Mutating a nanobody against a Streptomycetaceae ABM domain protein

The target is an ABM domain-containing protein from Streptomycetaceae.

Target sequence: MKAMIAWWDLGASQQTAGTLRAFIREEAGKSWSHIPGLVLKFWISSPEQNRWGAVLIWESAEAAGAARLPRSAAEIIGHPLDFREWFDVEATVEGDHGLPSLDGLGPALQPPPEQPGT

Starting nanobody, numbered sequentially along the chain: EVQLVESGGGLVKPGGSLRLSCAASGFLLEDAYNFWFRQAPGKEREFVSAIDDGARLFYADSVKGRFTISRDNAKNSLYLQMNSLRAEDTAVYYCVTRLEIPGRLHEYWGQGTLVTVSS

A model of the two together, with the target as the first chain:
């Protein structure tokens, strides 16, 4: 089982976390659910560091290497990844939580909370 | 040993053209993310253009339509064709590579080549 962490620095991009959430809702979220050997993907951001990225968990290195990935955020962001690192997953534990599924969670895949003005 | 050597910088008049080259050794450019960055006097380094390991091309908005990045895999060289040059393009231009070496991306910089756009 392999984990991969990657991000972009948005400093040279016209994109923000807000615009990238829209990209996820429209295109990337659906395309990732059908990739063989992908255990879990979650998108991450750090507003303080102006970063947008993801963590991917794969069943194996072979599955990760054979995967045909959907449209990369690199095209929308306007440059290749700034950071990527691979890890071996040494162990997993699923906690006792009230969530029905981990699928579809987070502000990029759910309507944003009500906000004053635009 | 990873090495990047830029060449082709110089003095050019506004509206002119210049072609930058970057010769790479110790790795294959086609296996990496290859970039041009620039740094103008008193400014931070800024992204200019990139070509990834899938040959996808990227450009900063300020250079789109004027600059063209290319890679010659047989010569293991990266190029930047700069047309319609402007005074604001004056900078030191850097060839930069991000190459995956056991489990992470590593970043390598050339020494830079000066481009001056002046009347």
């Amino acid at each position: 089982m392999k984990a991969m962490i990657a991000w972009w620095d948005l400093g040279a991009s016209q994109q923000t976390a807000g615009t990238l959430r829209a990209f996820i809702r429209e295109e990337a979220g659906k395309s990732w659910s059908h990739i063989p050997g992908l255990v879990l993907k979650f998108w991450i951001s750090s507003p303080e560091q102006n970063r947008w990225g993801a963590v991917l968990i794969w069943e194996s290195a072979e599955a990760a290497g054979a995967a045909r990935l959907p449209r990369s955020a690199a095209e929308i962001i306007g440059h290749p990844l700034d950071f990527r690192e691979w890890f071996d997953v040494e162990a997993t534990v699923e906690g006792d939580h009230g969530l029905p599924s981990l699928d579809g969670l987070g502000p990029a895949l759910q309507p944003p909370p009500e906000q004053p003005g635009t | 040993e990873v090495q990047l050597v830029e060449s082709g910088g110089g003095l050019v008049k506004p509206g002119g053209s210049l072609r930058l080259s970057c010769a790479a050794s110790g790795f294959l450019l086609e296996d990496a993310y290859n970039f041009w960055f620039r740094q103008a006097p008193g400014k931070e380094r800024e992204f200019v253009s990139a070509i990834d390991d899938g040959a996808r091309l990227f450009y900063a908005d300020s250079v789109k339509g004027r600059f063209t990045i290319s890679r010659d895999n047989a010569k293991n060289s990266l190029y930047l064709q700069m047309n319609s040059l402007r005074a604001e393009d004056t900078a030191v231009y850097y060839c930069v590579t991000r190459l995956e070496i056991p489990g992470r991306l590593h970043e390598y910089w050339g020494q830079g080549t000066l481009v001056t756009v002046s009347s």

All structures and binding effects described here are computed, and none has been measured.

The first mutant, F35A+L105F, ranks far worse than the starting design, which remains the parent. Binder F35 rests on target P80, while binder L105 lies against target F83 and R84 and pairs its backbone with that of R84. The mutant has no reliable pose. Alanine probably leaves a hollow beside the proline, and phenylalanine may crowd the paired backbones, but either could account for the loss.

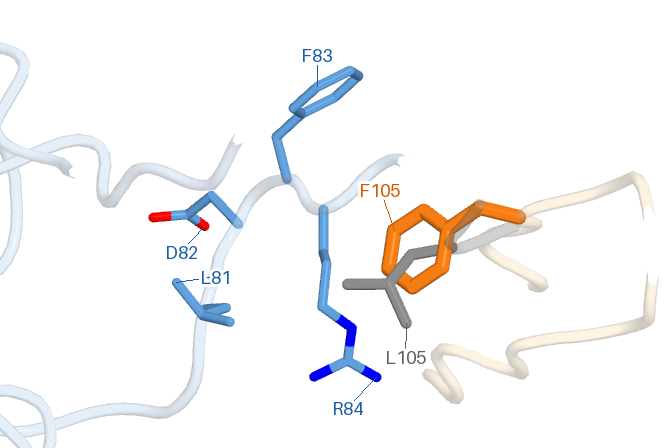
L105F laid onto the parent's pose, with the old side chain gray, the new one orange and target L81, D82, F83 and R84 blue. The close-ups each come from a single predicted structure, whose polar contacts are dashed; the text follows the consensus of the predictions, so the two can differ.

R98Y+R104Y is predicted to diminish binding sharply. In the parent's CDR3, R98 forms a salt bridge with target D82 and a hydrogen bond to the backbone of target L81, while R104 leans on target E85. Tyrosines offer bulk but no positive charge to this acidic pair, which may be why the mutant cannot be placed with confidence.

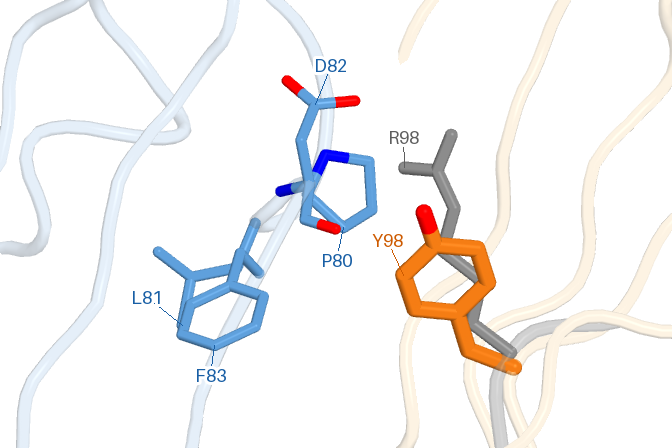
R98Y overlaid on the parent's pose, beside target P80, L81, D82 and F83.

E100Y+L105V also ranks far worse. Binder E100 normally makes a salt bridge to target R84 and a hydrogen bond to target W86, and tyrosine cannot supply that charge pairing. Valine at binder 105 is shorter than leucine and may fall short of target F83. These are inferences from the parent, since the mutant's position is uncertain.

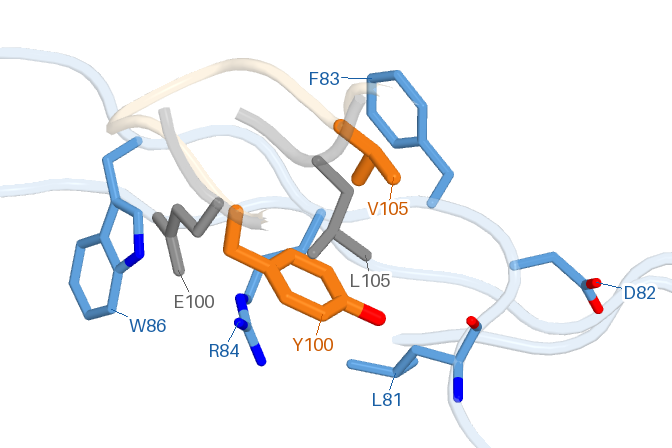
E100Y+L105V superimposed on the parent's pose, near target F83, R84 and W86.

R98S+R104S is predicted to be very harmful. Serine has neither the reach nor the charge that the binder's arginines bring to target D82 and E85, and no convincing complex emerges. Small and large neutral replacements both fare badly, suggesting that at least one of these arginines matters for more than its size.

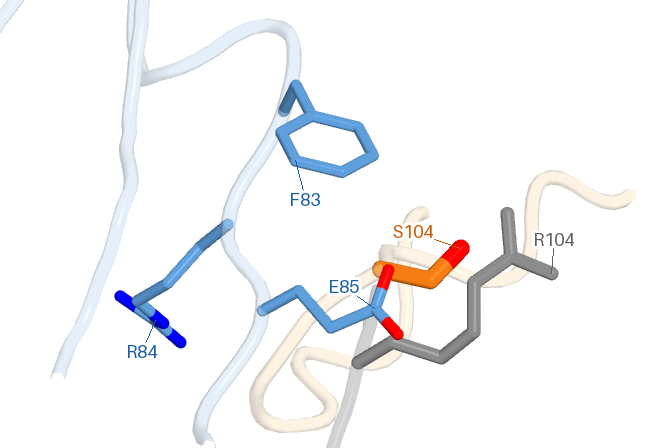
R104S laid onto the parent's pose, next to target F83, R84 and E85.

L29M+N34D ranks better and becomes the parent. Neither of these CDR1 positions holds a steady contact with the target, before or after mutation, so the interface does not explain the gain. A more flexible hydrophobic side chain and a new negative charge could act indirectly through the shape of the loop.

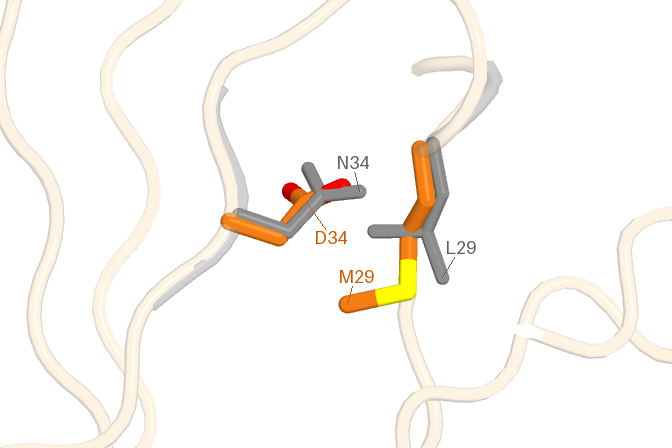
L29M+N34D in the binder, with no target residue near enough to draw.

Y33D+G54E is predicted to boost binding, and both mutations are carried forward. Binder Y33 touches target P80 and hydrogen-bonds to target R84; the aspartate keeps the proline contact and gives up the hydrogen bond. Binder 54, in CDR2, has no consistent partner in either form. Extra negative charge may suit the neighborhood of target R84, but no new salt bridge appears, and neither mutation can take the credit alone.

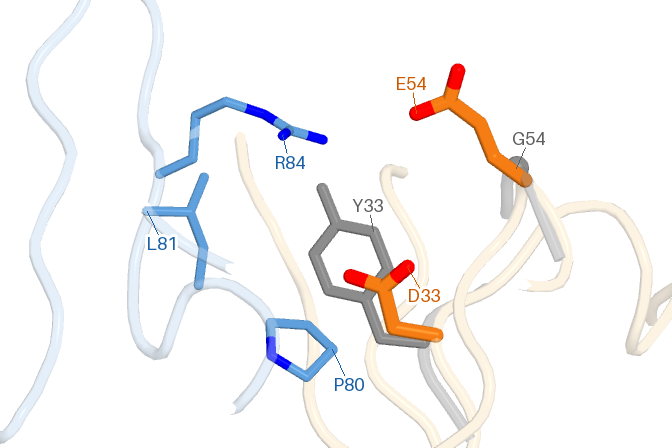
Y33D+G54E shown with target P80, L81 and R84.

R56H+F58T ranks far worse than this new parent. In the binder's CDR2, R56 lies against target E75, and the F58 ring covers target A74, G78, H79 and P80, where a helix gives way to a loop. The mutant's placement is unreliable. Threonine probably cannot cover that surface, and histidine is a shorter, mostly neutral partner for the glutamate.

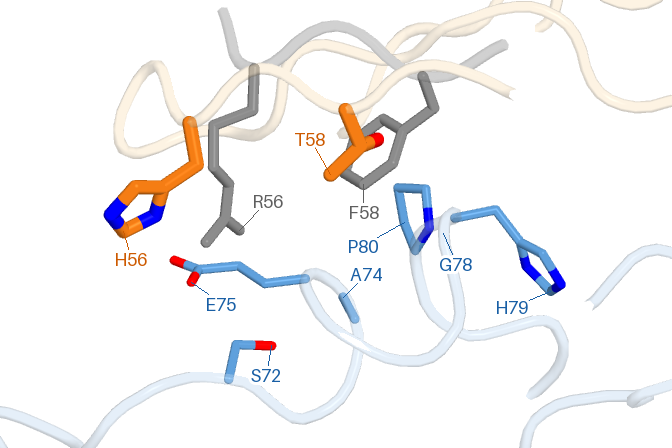
R56H+F58T shown with target S72, A74, E75, G78, H79 and P80.

For A50W+D52E, the prediction is greatly diminished binding. The methyl group of binder A50 sits directly against target P80, which binder D52 only grazes. Tryptophan would probably fill the space the proline needs, and the longer glutamate may add to the crowding, though there is no trustworthy pose to confirm a clash.

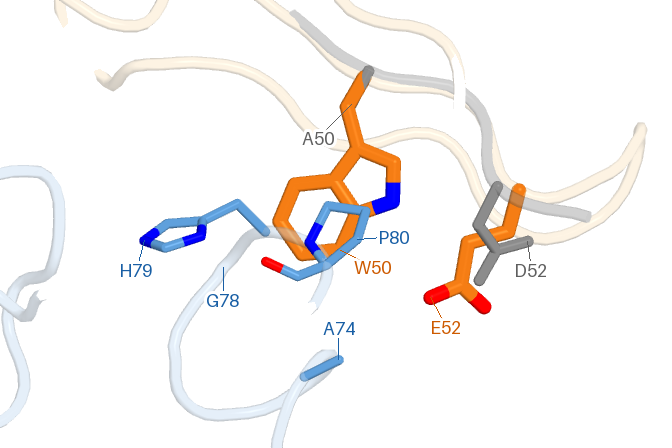
A50W+D52E overlaid on the parent's pose, beside target A74, G78, H79 and P80.

D33G+R56L+G103D+L105K ranks far worse. It strips the binder's D33 side chain from target P80 and removes the positive charge beside target E75. Binder G103, whose backbone bonds to that of target W86, gains a side chain that may strain the loop, and lysine puts a charge where binder L105 meets target F83. With no settled pose, the causes cannot be separated.

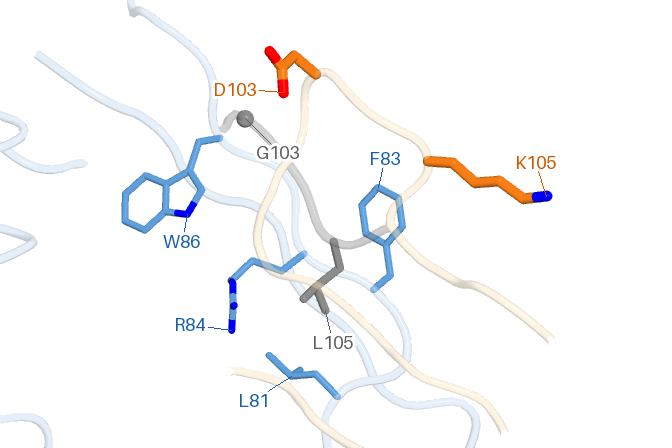
G103D+L105K laid onto the parent's pose, with target L81, F83, R84 and W86.

F58D+E100P is predicted to be severely harmful. A small, charged aspartate is a poor substitute for the ring lying over target G78, H79 and P80. Proline removes the carboxylate that holds target R84 and W86, and it also restricts the CDR3 backbone. Either change could explain why the binder no longer docks convincingly.

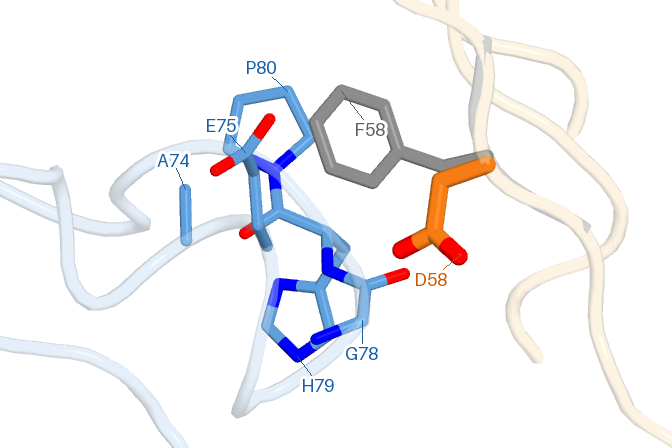
F58D superimposed on the parent's pose, against target A74, E75, G78, H79 and P80.

E100D+R104H ranks far worse, mild as the chemistry looks. Aspartate keeps the charge at binder 100 but is a methylene shorter, so it may not reach both target R84 and W86. Histidine at binder 104 offers target E85 less length and little charge. The mutant has no dependable pose, which hints that reach matters along this strand.

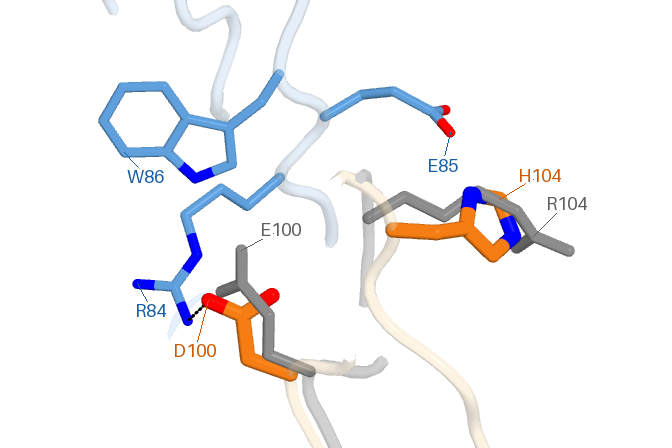
E100D+R104H shown with target R84, E85 and W86.

F35Y+F58H+E100D+G103I is predicted to diminish binding greatly. Around target P80, binder 35 gains a hydroxyl and binder 58 becomes a smaller, more polar ring. Near target W86, the binder's acid is again shortened, and a branched isoleucine replaces the backbone-bonded glycine. Each is a plausible liability, but the modelled complex is too uncertain to single one out.

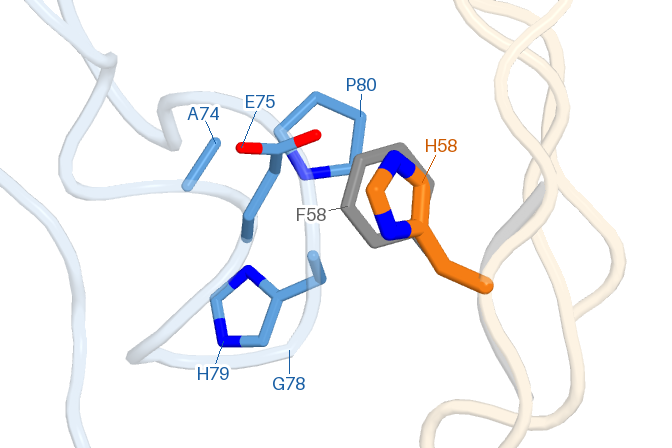
F58H overlaid on the parent's pose, near target A74, E75, G78, H79 and P80.

D34N+A55G ranks about the same as the parent and is not kept. Neither binder position engages the target steadily in either version. Since restoring N34 appears harmless here, the earlier CDR1 gain may not depend on the aspartate, although A55G could be masking a cost.

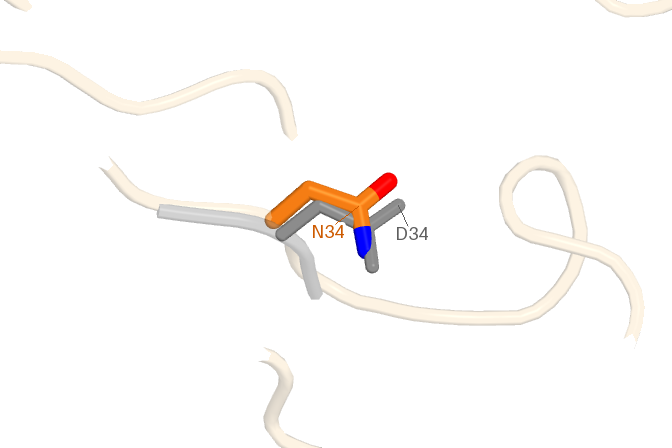
D34N in the binder, with no target residue within drawing distance.

A55G+I101L+P102R+H106R is predicted to be helpful, and this mutant becomes the parent. None of the mutated positions makes a lasting target contact before or after, so there is no direct explanation. Their neighbors do differ in the new model: binder R56 regains a salt bridge to target E75 seen at the start, binder R104 forms one with target E85, and binder L105 also reaches target L81. The loops may settle differently with a glycine added and a proline removed, but the gain belongs to the set as a whole.

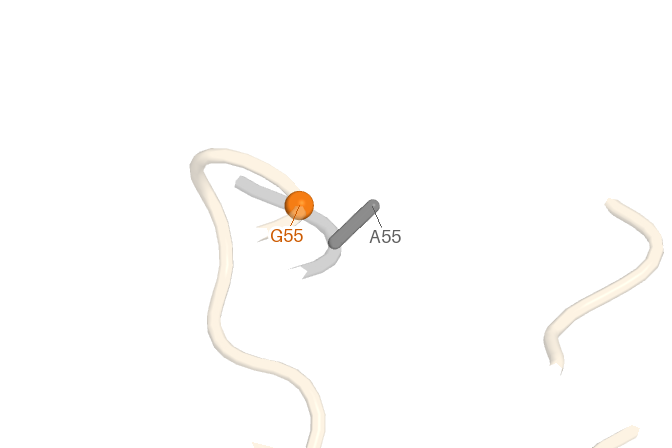
A55G in the binder, with no target residue close enough to show.

F58Q+R98I ranks far worse than that parent. Glutamine lacks the flat aromatic face that binder F58 presents to target A74 and G78 through P80. Isoleucine at binder 98 can make neither the salt bridge to target D82 nor the side-chain hydrogen bond to the target L81 backbone. Adjacent parts of the interface are probably weakened together, and no clear binding mode remains.

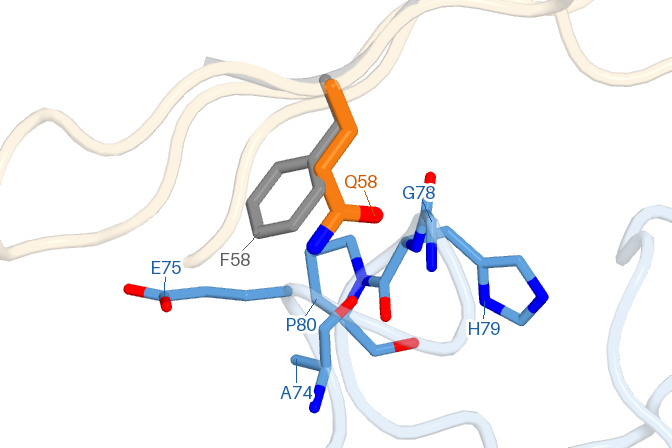
F58Q laid onto the parent's pose, beside target A74, E75, G78, H79 and P80.

R56S+L105I is predicted to be strongly harmful. Serine cannot keep the salt bridge to target E75. Isoleucine is as hydrophobic as leucine, but it branches next to the backbone, which may spoil the fit against target L81 and F83 or the backbone pairing with target R84. The mutant cannot be positioned reliably, and the share due to each mutation is unknown.

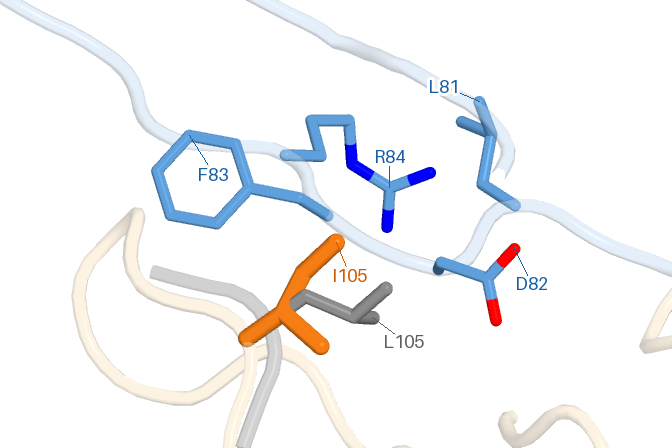
L105I superimposed on the parent's pose, with target L81, D82, F83 and R84.

A50V+R104S ranks far worse. Here the complex can still be read: binder V50 stays against target P80, but binder S104 loses the salt bridge to target E85 and only brushes it and target R84. Binder L105 also loses touch with target L81. The missing charge pair is a likely cause, consistent with the other R104 mutants, though the larger valine may also nudge the binder out of position.

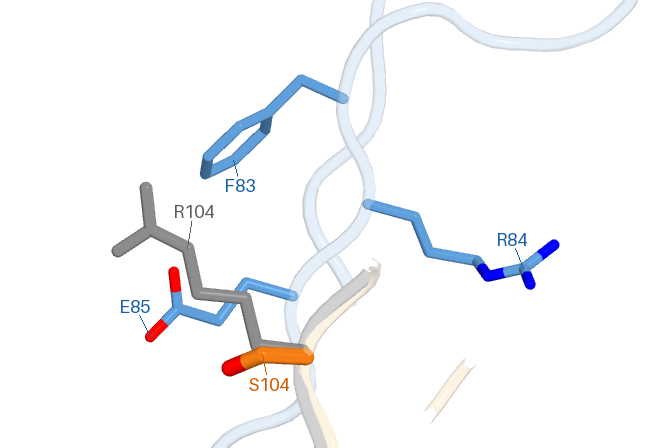
R104S shown with target F83, R84 and E85.

The best design is therefore L29M+Y33D+N34D+G54E+A55G+I101L+P102R+H106R. It ranks far better than the start, and its predicted interface is moderately confident.

Final sequence: EVQLVESGGGLVKPGGSLRLSCAASGFLMEDADDFWFRQAPGKEREFVSAIDDEGRLFYADSVKGRFTISRDNAKNSLYLQMNSLRAEDTAVYYCVTRLELRGRLREYWGQGTLVTVSS

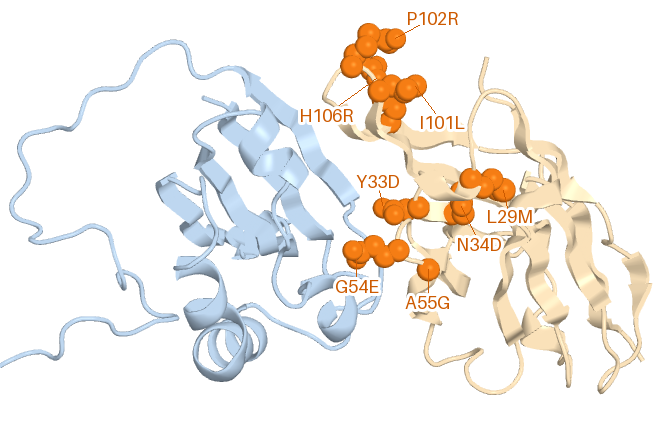
The whole final complex, with the target pale blue, the binder pale orange and the side chains that differ from the start as orange spheres.

The predictions favor a binder that cups the target's loop around P80 and runs CDR3 along the strand that follows. The cup calls for aromatic rings at binder F35 and F58, a small residue at A50, and F47 against target H79. Binder 33 also touches the proline and accepts aspartate in place of tyrosine. In the final model, framework D61 adds a hydrogen bond to target Q14.

The target's charges are best met by long side chains of opposite sign: binder R56 for target E75, R98 for D82, E100 for R84, and R104 for E85. Binder G103 and L105 pair their backbones with target W86 and R84, and the models favor keeping the glycine small and the leucine in its own shape.

The changes to avoid, by these predictions, are shortening or neutralizing those charged side chains, replacing the phenylalanines at binder 35 and 58, enlarging 50 or 103, and reshaping 105. All were tested in combination, so each individual preference is an inference. The predicted gains come almost entirely from mutating loop positions beside the contacting residues while leaving the central contacts in place.